The target was PriB from Actinobacillus pleuropneumoniae serotype 7, a protein that helps restart stalled DNA replication. The site on it consisted of several beta strands and their adjoining loops.

Target sequence: MNQRKLASNSPIDNCLILSGSVASTVKQSQNPLGVPNYRFWLEHRSIQTEVNLERQAWCKIQVILNGNQFSLITQQIKLGDKIRVYGFIHTHKDYNGLSQLVVHAEHIEFIDQEKPNGTLFPSS

The binder was an antibody Fv with this starting sequence: VH: EVQLVQSGAEVKKPGESLKISCKGSGYTFTDDYIGWVRQMPGKGLEWMGIIDPNSGFTRYSPSFQGQVTISADKSITTAYLQWSSLKASDTAMYYCARESMWDYIPFDHWGQGTLVTVSS VL: DIVMTQTPLSSPVTLGQPASISCRSSQSLVDSDGNNLLYWLQQRPGQPPRLLIYEASNRASGVPDRFSGSGAGTDFTLKISRVEAEDVGVYYCMQSRQTPYTFGGGTKVEIK

In silico complex, binder last:
Amino acid sequence: MNQRKLASNSPIDNCLILSGSVASTVKQSQNPLGVPNYRFWLEHRSIQTEVNLERQAWCKIQVILNGNQFSLITQQIKLGDKIRVYGFIHTHKDYNGLSQLVVHAEHIEFIDQEKPNGTLFPSS
Amino acid sequence: EVQLVQSGAEVKKPGESLKISCKGSGYTFTDDYIGWVRQMPGKGLEWMGIIDPNSGFTRYSPSFQGQVTISADKSITTAYLQWSSLKASDTAMYYCARESMWDYIPFDHWGQGTLVTVSS
Amino acid sequence: DIVMTQTPLSSPVTLGQPASISCRSSQSLVDSDGNNLLYWLQQRPGQPPRLLIYEASNRASGVPDRFSGSGAGTDFTLKISRVEAEDVGVYYCMQSRQTPYTFGGGTKVEIK
Repeated sequence: MNQRKLASNSPIDNCLILSGSVASTVKQSQNPLGVPNYRFWLEHRSIQTEVNLERQAWCKIQVILNGNQFSLITQQIKLGDKIRVYGFIHTHKDYNGLSQLVVHAEHIEFIDQEKPNGTLFPSS
Repeated sequence: EVQLVQSGAEVKKPGESLKISCKGSGYTFTDDYIGWVRQMPGKGLEWMGIIDPNSGFTRYSPSFQGQVTISADKSITTAYLQWSSLKASDTAMYYCARESMWDYIPFDHWGQGTLVTVSS
Repeated sequence: DIVMTQTPLSSPVTLGQPASISCRSSQSLVDSDGNNLLYWLQQRPGQPPRLLIYEASNRASGVPDRFSGSGAGTDFTLKISRVEAEDVGVYYCMQSRQTPYTFGGGTKVEIK
């Protein structure tokens, strides 16, 4: 194991991978600068293991995609789709001052709908 | 709380340069846009343009393109409006206002205004 | 450019009585999601503008319920159900459907 140089220049990690169901239509902002912004809600539900006990995990979080490179994929995102989002998390205050936790997506994958127990199917 | 604090009033002569400022606090400055609005004495509101402080990218109203420069310094959370050569017709109140890109709400917070007086 | 036409230019109102302000746009303000990108601003004397109504009908935070917005497409209305002394000022409509953003000419509300 290489010893890390834990100098003041070490990068700060902020990496999220989250899969779930698309829980809203994709909203495109009217962007006065000509750069599109796309957003939608992602709902995650899973059973995780914590200290060898089952923990039901649930969250609903907004995903934002910034830039023209997302114009084609966002046309394919439909309510109910199963997707995996790669990106970083960030807190944005709304105009009322309420904090909103969001995912800034860098990459999105469509995943096959899982079948009930014991069935394998190809990933997308 | 979100605040936009503008620089103080200016009295100038035609032909002089000027740079006024708008400092944002209480939010992540690079998340949202800053727009500039002119109000001539006794008149209504005019949109001048907008900047993304993160990228520095701007868009101007056609009426102001080439007349002013909008810029930002994200390291000090400040946007700027600048003239290279003021005219008497630039006499006005100038507001900065935040456009919330998260809520898609333009001008959800306003600065207090900077009065610019240009007279010979 | 989208032209915003605001009427009346002046609305003198007896305290406690209603006021109604009209805004008409030269083009539809409906976006691809069906939202009306029309906003109302209040500018009290000597103060900066303040967001009052967003997306035609939603009150901004801290705005009293005597203010209501309605309309769609190209025709919009701001109503003040009972005008109070603090409501004196100029009201502007504004569109963000396309750049340049444009404002109505303003309606001065005053107590007669």

Numbering runs sequentially along each chain shown. All structures and outcomes here were predicted by computation, and none was checked by experiment. Each candidate was compared with the parent, meaning the best design up to that point.

The first candidate changed R to F at heavy-chain position 98, at the base of CDR-H3, and came out behind in the prediction. It traded a positive charge for an aromatic ring, but neither it nor the starting design could be placed reliably on the target, so contacts offered no explanation.

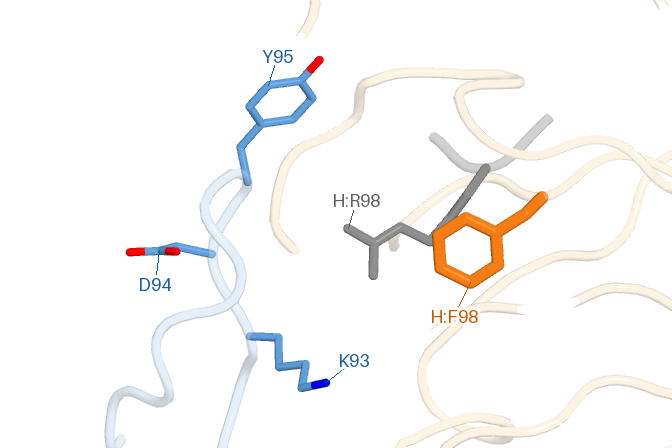
Heavy-chain R to F at position 98, with the old side chain in gray, the new one in orange and target K93, D94 and Y95 in blue. These views use one predicted model apiece and draw its polar contacts as dashes; only those that persist from model to model count as bonds in the text.

Replacing F with I at heavy-chain position 57, in CDR-H2, left predicted affinity about the same. The side chain stayed hydrophobic, and the binding geometry stayed uncertain.

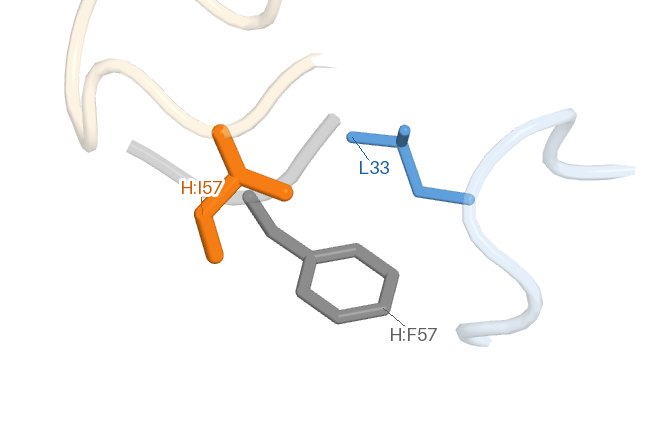
Heavy-chain F to I at position 57, with target L33.

A change from W to T at heavy-chain position 102, in CDR-H3, was expected to reduce affinity. Threonine offers far less surface for packing than tryptophan, although without a dependable pose no particular contact could be blamed.

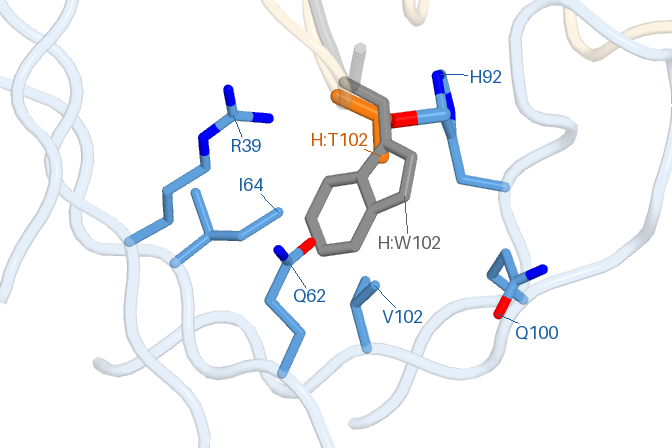
Heavy-chain W to T at position 102, with target R39, Q62, H92 and Q100.

Y to F at heavy-chain position 104, also in CDR-H3, came out level with the parent in the prediction. Only a hydroxyl was removed, and its role could not be read from so uncertain a complex.

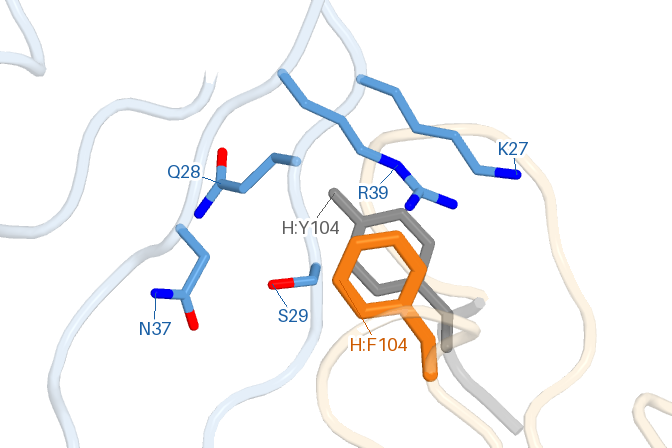
Heavy-chain Y to F at position 104, with target S29, N37 and R39.

With T to L at heavy-chain position 58, the candidate fell behind in the prediction. A small polar CDR-H2 residue became larger and hydrophobic, but there was no trustworthy interface to show why that mattered.

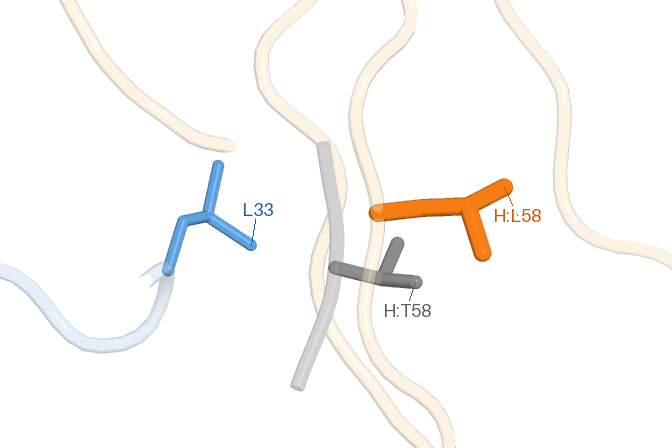
Heavy-chain T to L at position 58, with target L33.

E to T at heavy-chain position 99 was expected to lower affinity. It shortened a CDR-H3 side chain and removed its negative charge. The pose was again unresolved, and the starting design remained the parent.

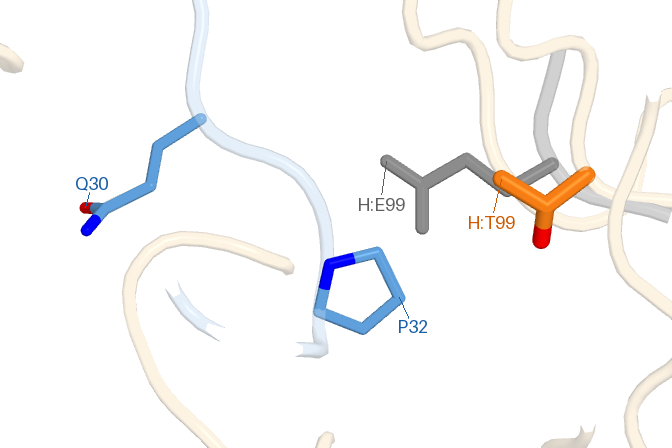
Heavy-chain E to T at position 99, with target Q30 and P32.

S to I at heavy-chain position 100 came out far ahead in the prediction. The antibody now had a well-defined pose, in which this CDR-H3 isoleucine rested against target Y95. A branched hydrocarbon can cover an aromatic ring much better than a small polar serine can, which probably helped anchor the loop. This candidate became the parent.

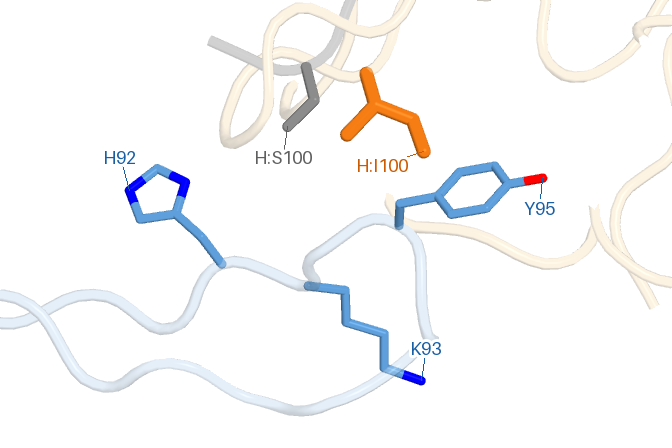
Heavy-chain S to I at position 100, with target H92, K93 and Y95.

On that parent, F to A at heavy-chain position 57 made no appreciable difference to expected affinity. Both side chains only grazed target L33, suggesting that the ring contributed little. Elsewhere, heavy-chain D31 gained packing against target H90, while light-chain D33 lost its salt bridge to target K27. The replacement was not kept.

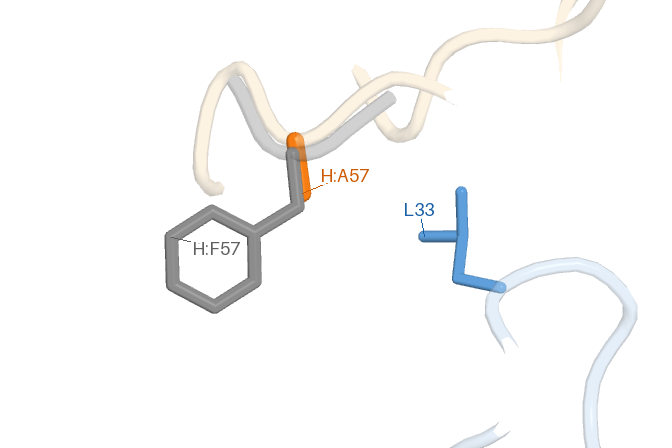
Heavy-chain F to A at position 57, with target L33.

Changing E to V at heavy-chain position 99 put the candidate behind in the prediction. Glutamate had merely brushed target P32, and valine made no lasting contact. Although some packing was gained elsewhere, the hydrogen bond from heavy-chain Y104 to target N37 disappeared, as did the salt bridge to target K27. Since threonine had also fared poorly here, glutamate may have supported the shape of CDR-H3.

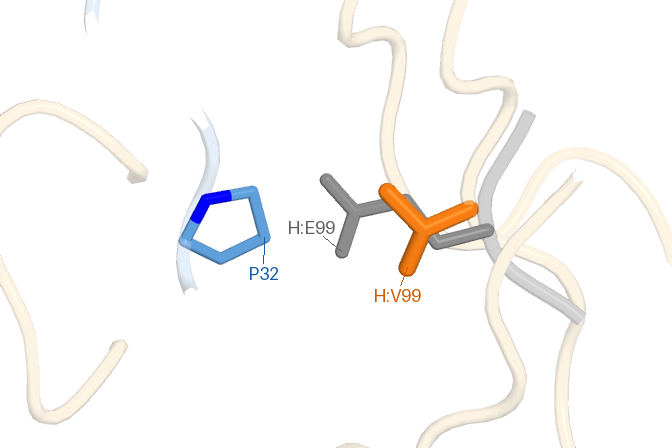
Heavy-chain E to V at position 99, with target P32.

M to G at heavy-chain position 101, in CDR-H3, was expected to enhance affinity. Methionine had made only glancing contact with target R39 and H92, and glycine still skimmed R39. Meanwhile, heavy-chain Y33 settled against target N31, and heavy-chain F57 against target L33. Removing a long, little-used side chain, or freeing the backbone, may have let the neighboring loops sit closer. The replacement was carried forward.

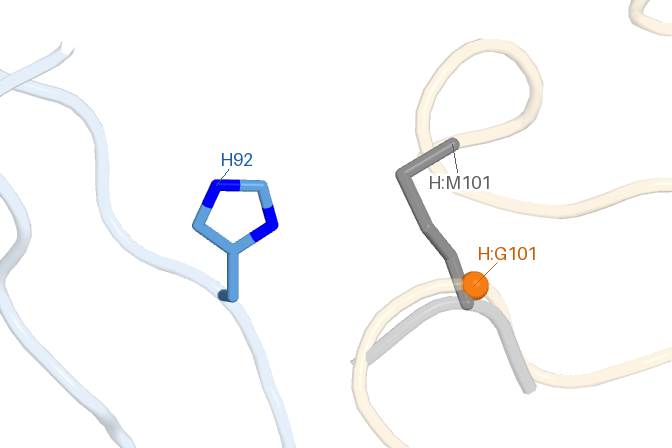
Heavy-chain M to G at position 101, with target H92.

The candidate with Y to T at heavy-chain position 33, in CDR-H1, came out far behind in the prediction. Tyrosine had hydrogen-bonded to target N31 and lain across target N31, P32 and L33. With threonine, the antibody could no longer be placed with confidence. Threonine also has a hydroxyl, but it presumably lacked the reach and flat surface to hold this stretch.

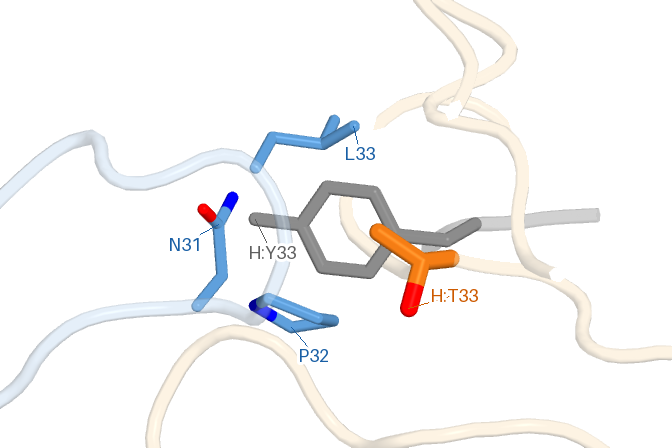
Heavy-chain Y to T at position 33, with target N31, P32 and L33.

D to P at heavy-chain position 108, near the end of CDR-H3, edged slightly ahead in the prediction. Both residues packed against target Y95, so the contacts did not explain the small gain. Proline may have offered the aromatic ring a less polar neighbor or stiffened the loop. It joined heavy-chain I100 and G101 in the parent.

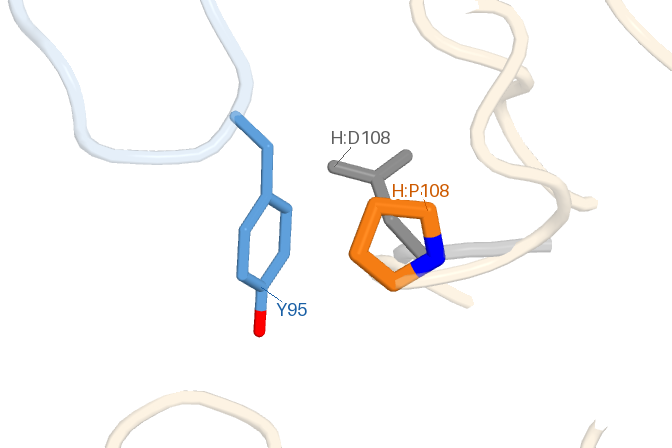
Heavy-chain D to P at position 108, with target Y95.

In CDR-L3, T to L at light-chain position 99 was expected to reduce affinity. Either residue made only marginal contact with target P32. Despite some new packing elsewhere, heavy-chain R59 lost its hydrogen bond to the backbone of target P32, and heavy-chain D103 and Y104 stopped packing against target Y95 and Q30, respectively. The bulkier leucine may have acted indirectly, by nudging the heavy-chain loops.

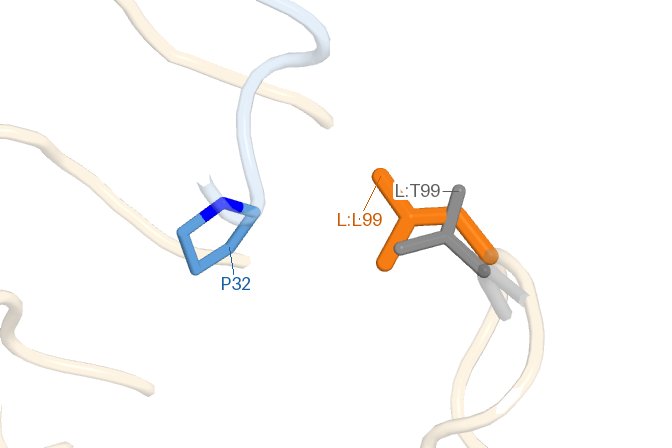
Light-chain T to L at position 99, with target P32.

W to Y at heavy-chain position 102 left expected affinity essentially unchanged. Tryptophan had spread across target R39, Q62, H92, D94, Q100 and V102. Tyrosine kept the backbone hydrogen bond to target R39 and the packing against H92, D94 and Q100, and added a hydrogen bond to Q62. That bond may have offset the smaller ring. Given the earlier result with threonine, a large aromatic residue seemed to suit this position. The parent kept tryptophan.

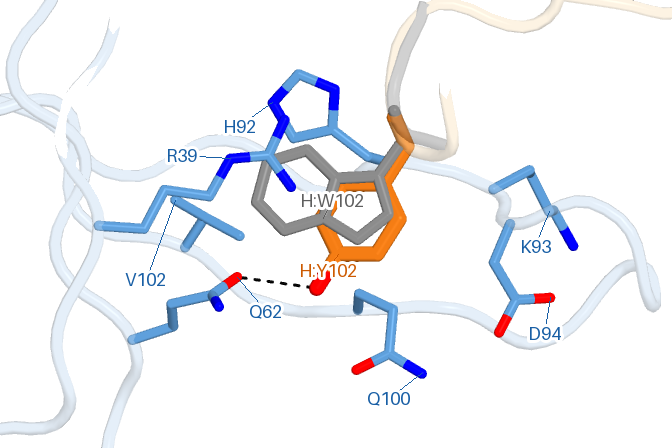
Heavy-chain W to Y at position 102, with target R39, Q62, H92, D94 and Q100.

D to Y at light-chain position 33, in CDR-L1, was expected to reduce affinity sharply. Aspartate had formed the salt bridge with target K27. Tyrosine instead met target V26, Q28, Y38, T74 and Q75, hydrogen-bonding to T74, and the antibody shifted. Heavy-chain Y33 lost its hydrogen bond to target N31 and its packing against target L33. The new contacts apparently could not make up for the missing charge pair and the displaced interface.

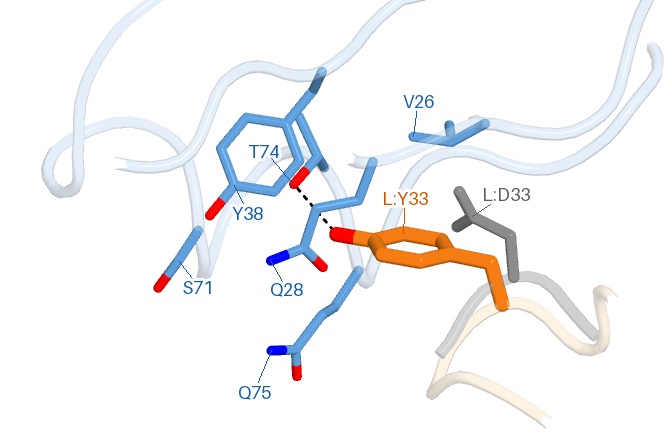
Light-chain D to Y at position 33, with the old binder laid onto the new pose beside target V26, Q28, Y38, T74 and Q75.

Y to G at heavy-chain position 104 left the candidate far behind in the prediction. Tyrosine had covered target Q30, N31 and P32 and hydrogen-bonded to target N37, whereas glycine scarcely reached target S29. Heavy-chain W102 also lost packing against target R39 and V102. Unlike the glycine at heavy-chain position 101, this one removed a closely engaged side chain, which likely explained the opposite outcome.

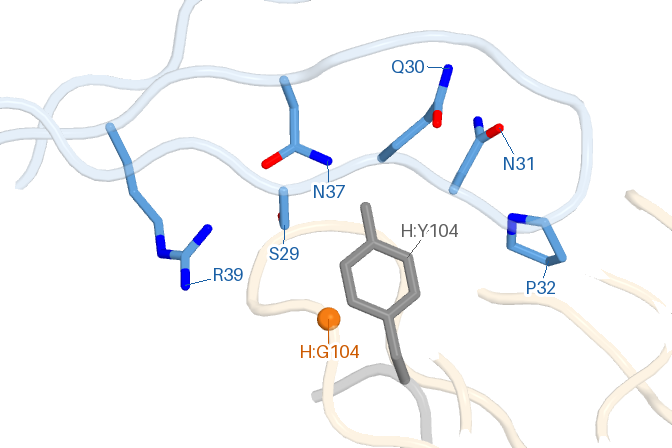
Heavy-chain Y to G at position 104, with target S29, Q30, N31, P32 and N37.

Y to F at heavy-chain position 104, now made on the current parent, came out slightly behind in the prediction. Phenylalanine preserved the packing against target Q30, N31 and P32 and touched N37, but could not hydrogen-bond to it. The salt bridge to target K27 and the bond from heavy-chain R59 to target P32 were also lost. The ring thus seemed to do most of the work, with the hydroxyl adding a small benefit that had not shown while the pose was uncertain.

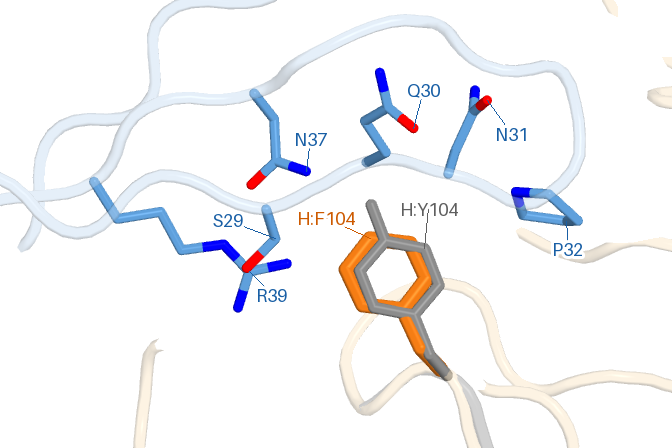
Heavy-chain Y to F at position 104, with target Q30, N31, P32 and N37.

The best design overall carried three heavy-chain replacements: S to I at position 100, M to G at position 101 and D to P at position 108. It came out far ahead of the starting design in the prediction, with a confidently modelled interface.

Its sequence: VH: EVQLVQSGAEVKKPGESLKISCKGSGYTFTDDYIGWVRQMPGKGLEWMGIIDPNSGFTRYSPSFQGQVTISADKSITTAYLQWSSLKASDTAMYYCAREIGWDYIPFPHWGQGTLVTVSS VL: DIVMTQTPLSSPVTLGQPASISCRSSQSLVDSDGNNLLYWLQQRPGQPPRLLIYEASNRASGVPDRFSGSGAGTDFTLKISRVEAEDVGVYYCMQSRQTPYTFGGGTKVEIK

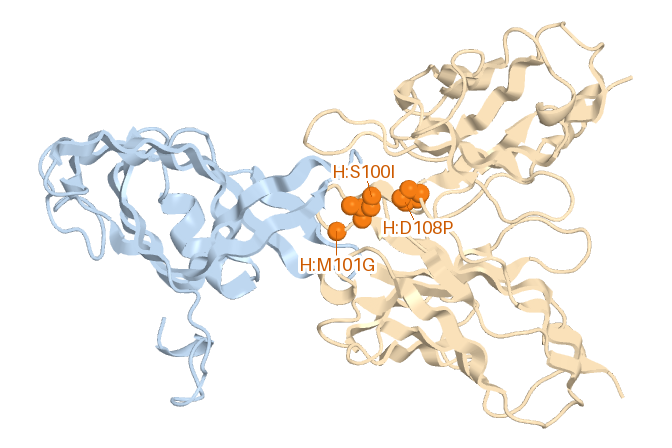
The whole final complex, with the target in pale blue, the binder in pale orange and the side chains that differ from the start as orange spheres.

Overall, the predictions favored a binder that held both target loops and the strands beside them. Around target Y95, they preferred nonpolar side chains, chiefly heavy-chain I100 and more modestly P108, alongside heavy-chain I105 and light-chain Y54. Around target N31, P32 and L33, they favored rings able to hydrogen-bond, heavy-chain Y33 and Y104, with heavy-chain R59 bonding to the target backbone. The strand surface near target R39 and H92 suited tryptophan or tyrosine at heavy-chain position 102, with glycine just before it, and target K27 suited an aspartate at light-chain position 33.

Heavy-chain position 57 tolerated smaller side chains. The predictions weighed against small residues at heavy-chain positions 33, 102 and 104, a bulky ring at light-chain position 33 and leucine at light-chain position 99. They also favored keeping heavy-chain E99 and, on less certain structural evidence, heavy-chain T58 and R98.